Mutants of a nanobody designed against an archaeal ParB/Sulfiredoxin domain-containing protein

The target was a ParB/Sulfiredoxin domain-containing protein from Archaea.

Target sequence: MPLDKGMEIVLIEMEKLLPHEEIKQKNLTKLIDLVKKRGGLYDPILVDRETKTLLDGHHRYNTALHLGLKFIPGIEVDYLEDESIQVESWPGKEKMKITKQSVLSMAKSGNLFPPKTSKHSISTEYPKQFFSLEELS

Starting nanobody, numbered sequentially along the chain: EVQLVESGGGLVQPGRSLTLSCAASGFTFSYYYMGWYRQAPGKQRELVAAIVATRTRYADSVKGRFTISRDNAKNSIYLQMNSLRPEDTALYYCARRENFFVNSEDDYWGQGTQVTVSS

In silico complex, binder last:
Amino acid sequence: MPLDKGMEIVLIEMEKLLPHEEIKQKNLTKLIDLVKKRGGLYDPILVDRETKTLLDGHHRYNTALHLGLKFIPGIEVDYLEDESIQVESWPGKEKMKITKQSVLSMAKSGNLFPPKTSKHSISTEYPKQFFSLEELS
Amino acid sequence: EVQLVESGGGLVQPGRSLTLSCAASGFTFSYYYMGWYRQAPGKQRELVAAIVATRTRYADSVKGRFTISRDNAKNSIYLQMNSLRPEDTALYYCARRENFFVNSEDDYWGQGTQVTVSS
Repeated sequence: MPLDKGMEIVLIEMEKLLPHEEIKQKNLTKLIDLVKKRGGLYDPILVDRETKTLLDGHHRYNTALHLGLKFIPGIEVDYLEDESIQVESWPGKEKMKITKQSVLSMAKSGNLFPPKTSKHSISTEYPKQFFSLEELS
Repeated sequence: EVQLVESGGGLVQPGRSLTLSCAASGFTFSYYYMGWYRQAPGKQRELVAAIVATRTRYADSVKGRFTISRDNAKNSIYLQMNSLRPEDTALYYCARRENFFVNSEDDYWGQGTQVTVSS
């Protein structure tokens, strides 16, 4: 499968997304303020195409929830097969033994890992594009 | 100082309705998830309903009977409880939540308001 298809920004329905990790309230508060002042979102979230598991961008996702947005800009990837994406435990969470499979399982379960548990490393740069709050409503 | 003040509890007959209110202060209300929990004697506290903006979640046991709502201008949330049953008897807590989907140790709780459903 050509990787070019995974680099397009699409508007993803918030109701279809499955998060896997908790956020930190202090960072969420700062981001809500920034997004309200800026009038939109710039960095896309990263999502597994098949399951709609949120892989990266939990603070942006939670900001969108607080703003009542219908859509969020994201890049869909074939997570299990994408060798440019790696996941490991953050320092201090090595006992969690985080894998791509465990991320997907957590999202499916409806539970969440504690903040800073899964650390995704991405070797490919993704595009960025501004979407106004009106476009995402 | 964070304060959550519940009101509206009381003794009601089965099948009747009751509205609970929670007034919040000491924080930027619109930036937090909010919810209602309840605790019956000898049981664990359980989520009844949660709200963020216009999105809501309900415990299965109350779906279709209870409605959570939020008024950011009044720094308040409400719980409309219809078709009350004896098993709804509990101490009801307003909560400021760190997350929409799961409980957190950093959640903040009010003191609660008693709802008793009895003939």

All structures and outcomes described here were computed predictions, and binding was never measured.

Mutation of binder valine 102 to isoleucine, in CDR3, was predicted to be damaging. Val102 had rested against target Leu112, and the mutant could not be placed reliably, leaving the cause unclear. The starting design remained the baseline.

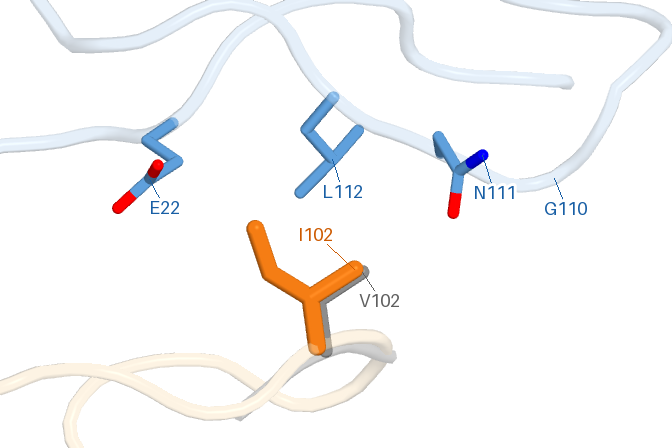
Valine 102 (gray) to isoleucine (orange), with target Glu22, Gly110, Asn111 and Leu112 in blue. Throughout, dashed lines are the polar contacts of just the one model drawn; the discussion ignores those that don't recur across predictions.

For alanine 53 to glycine, in CDR2, the predicted effect was strongly negative. Ala53 had only grazed target Leu65, His66 and Gly68, yet the mutant gave no dependable complex. Glycine may have loosened the loop or spoiled a close fit.

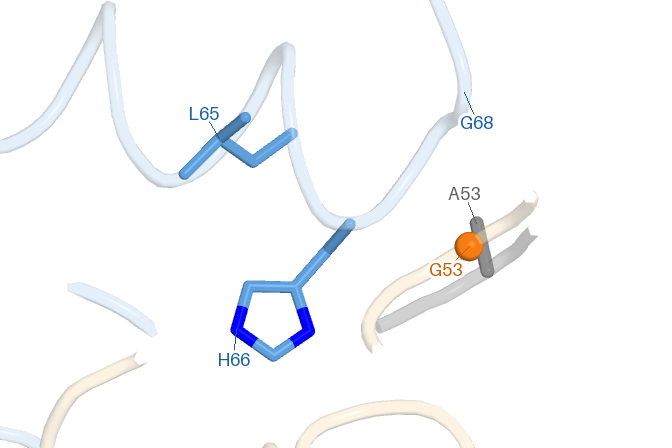
Alanine 53 to glycine, with target Leu65, His66 and Gly68.

Tyrosine 31 to aspartate, in CDR1, was predicted to be severely damaging. Tyr31 had lain against Thr29, Ile32 and Asp33 of a target helix, hydrogen bonding to Asp33 and, through its backbone, to target Gln25. The mutant's placement was uncertain, but aspartate would remove the ring and bring a like charge near Asp33.

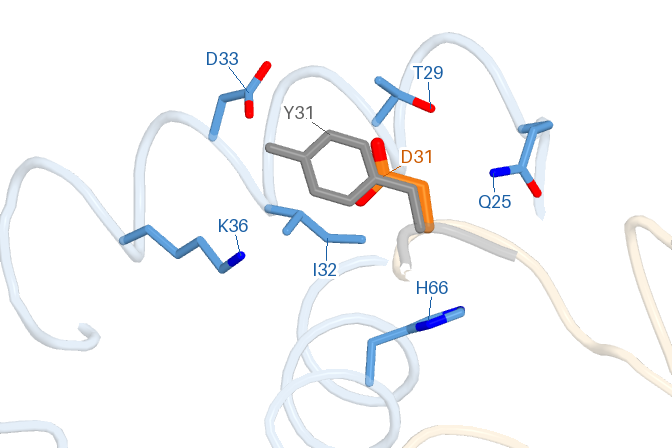
Tyrosine 31 to aspartate, overlaid on the baseline pose, with target Thr29, Ile32 and Asp33.

The mutant with arginine 55 to tyrosine, in CDR2, was superior by the score and became the baseline. Arg55 had packed only against target Leu65. Tyr55 also reached target Met14 and Gly68 and hydrogen bonded to the backbone of Leu69. A ring with a polar tip probably suited this mix of nonpolar side chains and accessible backbone.

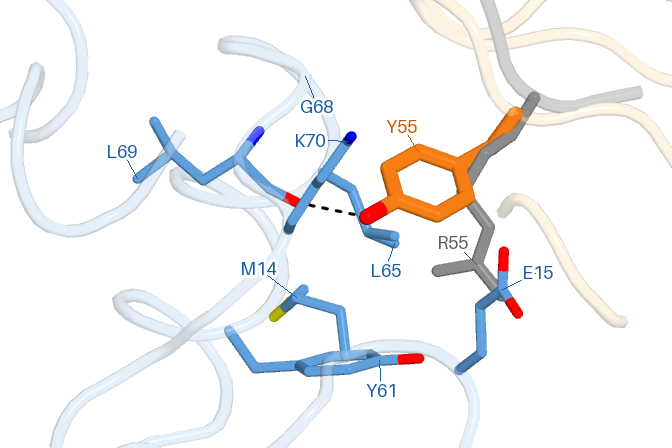
Arginine 55 to tyrosine, with target Met14, Leu65, Gly68 and Leu69.

Changing tyrosine 31 to proline had a large negative predicted effect, and no reliable binding mode emerged. Proline could not supply the hydrogen bond to target Asp33, and its constrained backbone may have disturbed the one to target Gln25.

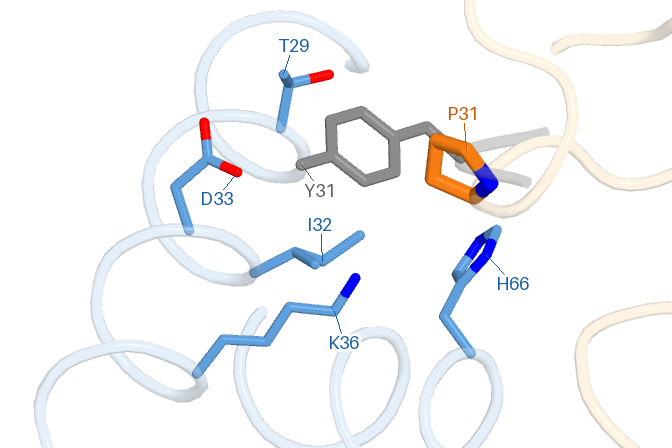
Tyrosine 31 to proline, overlaid on the baseline pose, with target Thr29, Ile32 and Asp33.

Serine 30 to threonine in CDR1, combined with glutamate 98 to serine in CDR3, was predicted to be advantageous, and both were retained. Ser30 had merely brushed target His66, whereas Thr30 hydrogen bonded to it through the binder backbone. Position 98 stayed in marginal contact with target Ile23 and Gln25. Either the new bond or the removal of a charge could have helped, but neither mutation was tested alone.

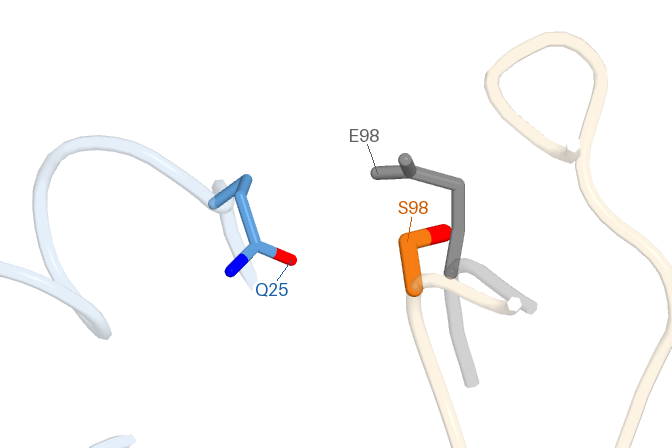
Glutamate 98 to serine, with target Gln25.

With tyrosine 31 to leucine, the design was far inferior by the score and its position on the target was uncertain. Hydrophobicity alone apparently could not replace a residue that both covered target Thr29 and Ile32 and hydrogen bonded to Asp33.

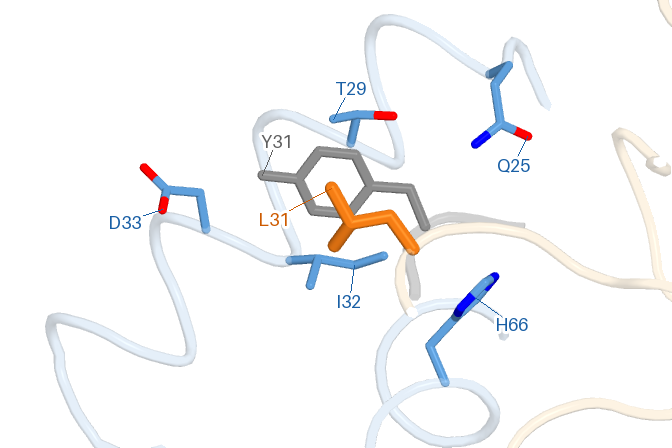
Tyrosine 31 to leucine, with target Gln25, Thr29, Ile32 and Asp33.

Tyrosine 33 to asparagine in CDR1, paired with serine 104 to arginine in CDR3, was predicted to be highly damaging. Tyr33 had hydrogen bonded to target Asn62 and leaned on His66, while Ser104 scarcely reached target Glu22. Loss of the tyrosine seemed the likelier cause, but the double mutant gave no trustworthy structure and did not separate the two.

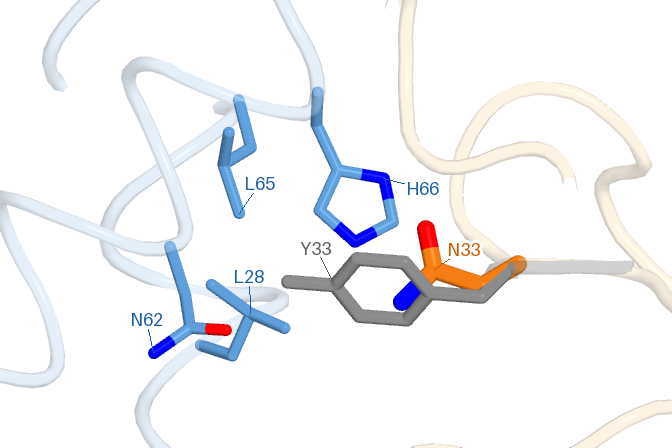
Tyrosine 33 to asparagine, overlaid on the baseline pose, with target Asn62, Leu65 and His66.

The predicted effect of phenylalanine 101 to glutamate, in CDR3, was strongly negative. Phe101 had packed against target Pro19 and Tyr61, whereas Glu101 sat against target Glu22, where the like charges probably repelled. The binder shifted, losing the backbone bond from its Thr30 to target His66 and the packing of its Tyr31 against target Asp33.

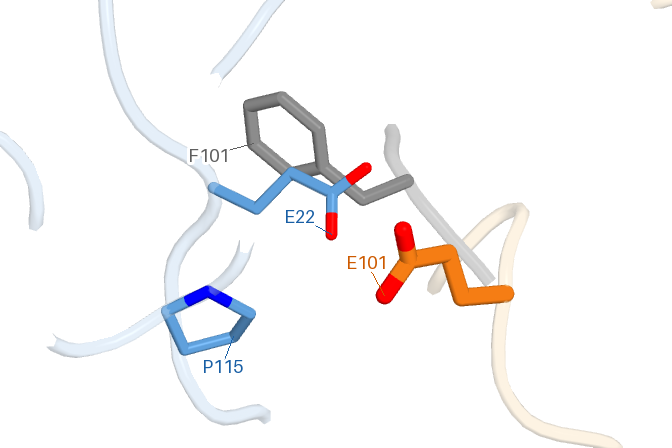
Phenylalanine 101 to glutamate, with the baseline binder overlaid on the mutant pose, beside target Glu22 and Pro115.

Phenylalanine 101 to valine had a positive predicted effect and entered the baseline. Val101 met target Asn111 in place of Pro19 and Tyr61. Binder Ser98 gained a hydrogen bond to target Gln25, and binder Asn99 settled against target Leu112, although binder Val102 lost contact with Asn111. The backbone bond to target His66 passed from binder Thr30 to Tyr31. A small, uncharged side chain may have let CDR3 seat more favorably.

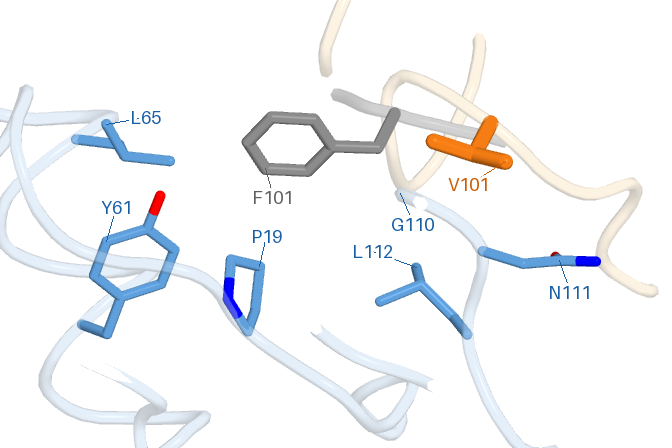
Phenylalanine 101 to valine, with target Pro19, Tyr61, Asn111 and Leu112.

Valine 102 to arginine was predicted to be tolerated, with essentially no change, and was not carried forward. Arg102 kept the valine's contacts with target Glu22 and Leu112, reached Pro114, and formed a salt bridge with Glu22 and a hydrogen bond to the Leu112 backbone. Binder Val101 also gained contact with Leu112. The cost of ordering and desolvating a long, charged side chain may have offset these additions.

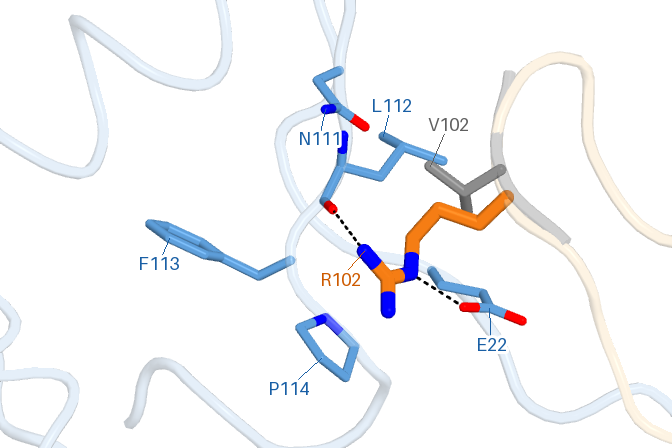
Valine 102 to arginine, with target Glu22, Leu112 and Pro114.

A mutant combining valine 52 to leucine in CDR2 with asparagine 99 to glutamate in CDR3 was far inferior by the score. Val52 had sat against target Leu65 and His66, and Asn99 against target Leu112. Crowding by leucine and an ill-placed charge were both possible causes, but no convincing complex was obtained.

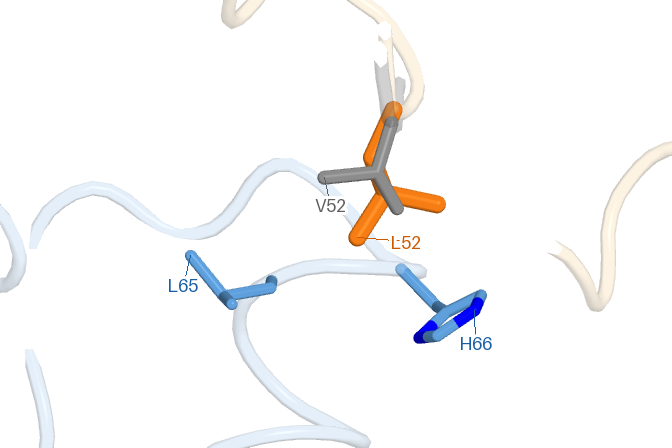
Valine 52 to leucine, overlaid on the baseline pose, with target Leu65 and His66.

Valine 52 to glycine was predicted to be severely damaging and left the binding mode unresolved. Removing the side chain presumably cost the nonpolar contact with target Leu65 and His66, suggesting that the valine mattered in itself.

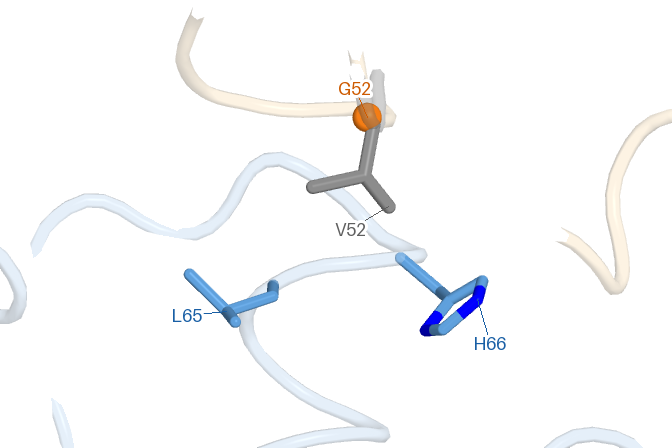
Valine 52 to glycine, overlaid on the baseline pose, with target Leu65 and His66.

For alanine 53 to isoleucine, the predicted effect was large and negative. In this baseline Ala53 rested against target His66, and the mutant could not be positioned with confidence. Together with the glycine result, this suggested a site that needed a methyl group but had little room for more.

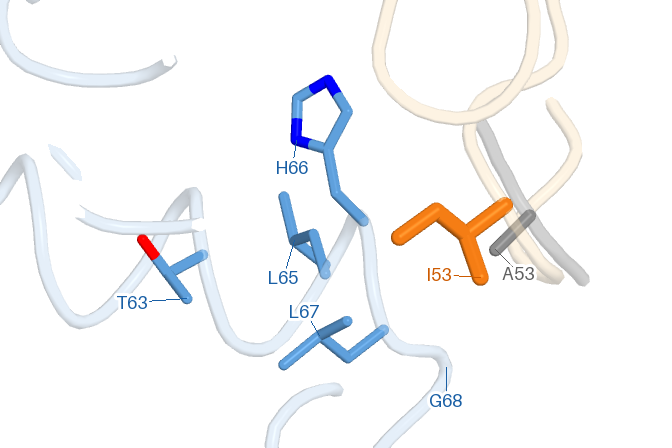
Alanine 53 to isoleucine, overlaid on the baseline pose, with target Leu65, His66 and Gly68.

Tyrosine 32 to phenylalanine in CDR1, with asparagine 103 to isoleucine in CDR3, was predicted to be highly damaging. Phe32 preserved the packing against target Gln25, while Ile103 made no stable contact where Asn103 had skimmed target Glu22. Binder Val101 gained contact with target Leu112, but binder Tyr31 lost its packing against target Asp33, and binder Ser98 its hydrogen bond to Gln25. These indirect losses may have contributed, though they could not be assigned to either mutation.

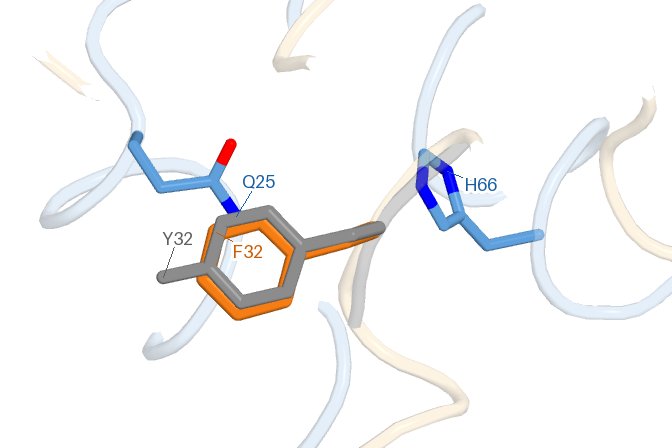
Tyrosine 32 to phenylalanine, with target Gln25 and His66.

Tyrosine 31 to histidine, together with valine 101 to histidine, gave a mutant far inferior by the score. His31 kept the hydrogen bonds to target Gln25 and Asp33 and the contacts with Thr29 and Ile32, but lost the packing against Asp33 and the backbone bond to target His66. His101 left target Asn111 for Leu112 and hydrogen bonded to the backbone of Gly110. These modest changes did not readily explain so large a decline.

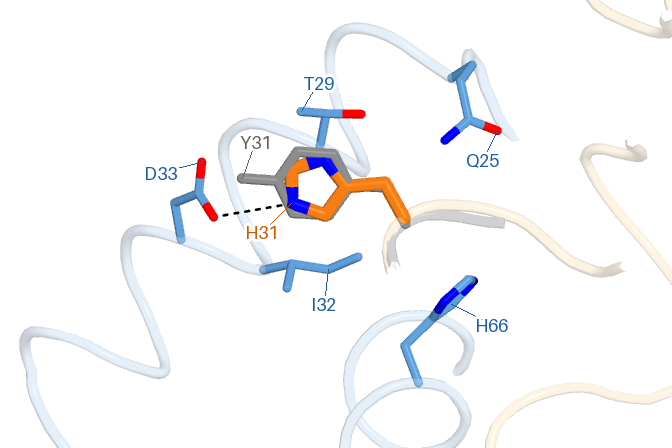
Tyrosine 31 to histidine, with target Gln25, Thr29, Ile32, Asp33 and His66.

The best design in the series carried serine 30 to threonine, arginine 55 to tyrosine, glutamate 98 to serine and phenylalanine 101 to valine. It was far superior to the start by the score, and its interface was predicted with confidence.

Final sequence: EVQLVESGGGLVQPGRSLTLSCAASGFTFTYYYMGWYRQAPGKQRELVAAIVATYTRYADSVKGRFTISRDNAKNSIYLQMNSLRPEDTALYYCARRSNFVVNSEDDYWGQGTQVTVSS

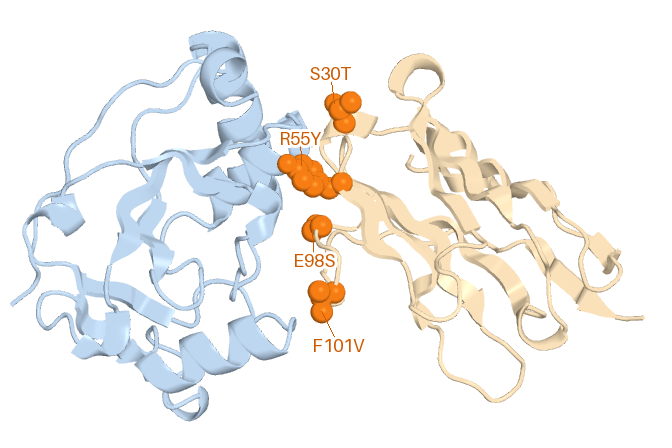
The whole final complex, with the target in pale blue, the binder in pale orange and the side chains that differ from the start as orange spheres.

Overall, the predictions favored a binder that met the target helices with tyrosines and small nonpolar residues. In CDR1, these were Tyr31 across target Thr29, Ile32 and Asp33, Tyr32 against Gln25, and Tyr33 at Asn62 and His66, although the last two tyrosines were altered only in double mutants. In CDR2, valine at 52 and alanine at 53 suited the surface around target Leu65 and His66, and tyrosine at 55 joined packing on Leu65 with a hydrogen bond to the Leu69 backbone. Threonine at 30 and serine at 98 were favored as a pair. Toward the target loop containing Asn111 and Leu112, a compact, neutral valine was preferred at binder position 101, while 102 accepted valine or arginine. The predictions argued against replacing binder Tyr31, placing glycine at 52 or 53, enlarging Ala53, using isoleucine at 102, or setting an acidic residue at 101 beside target Glu22.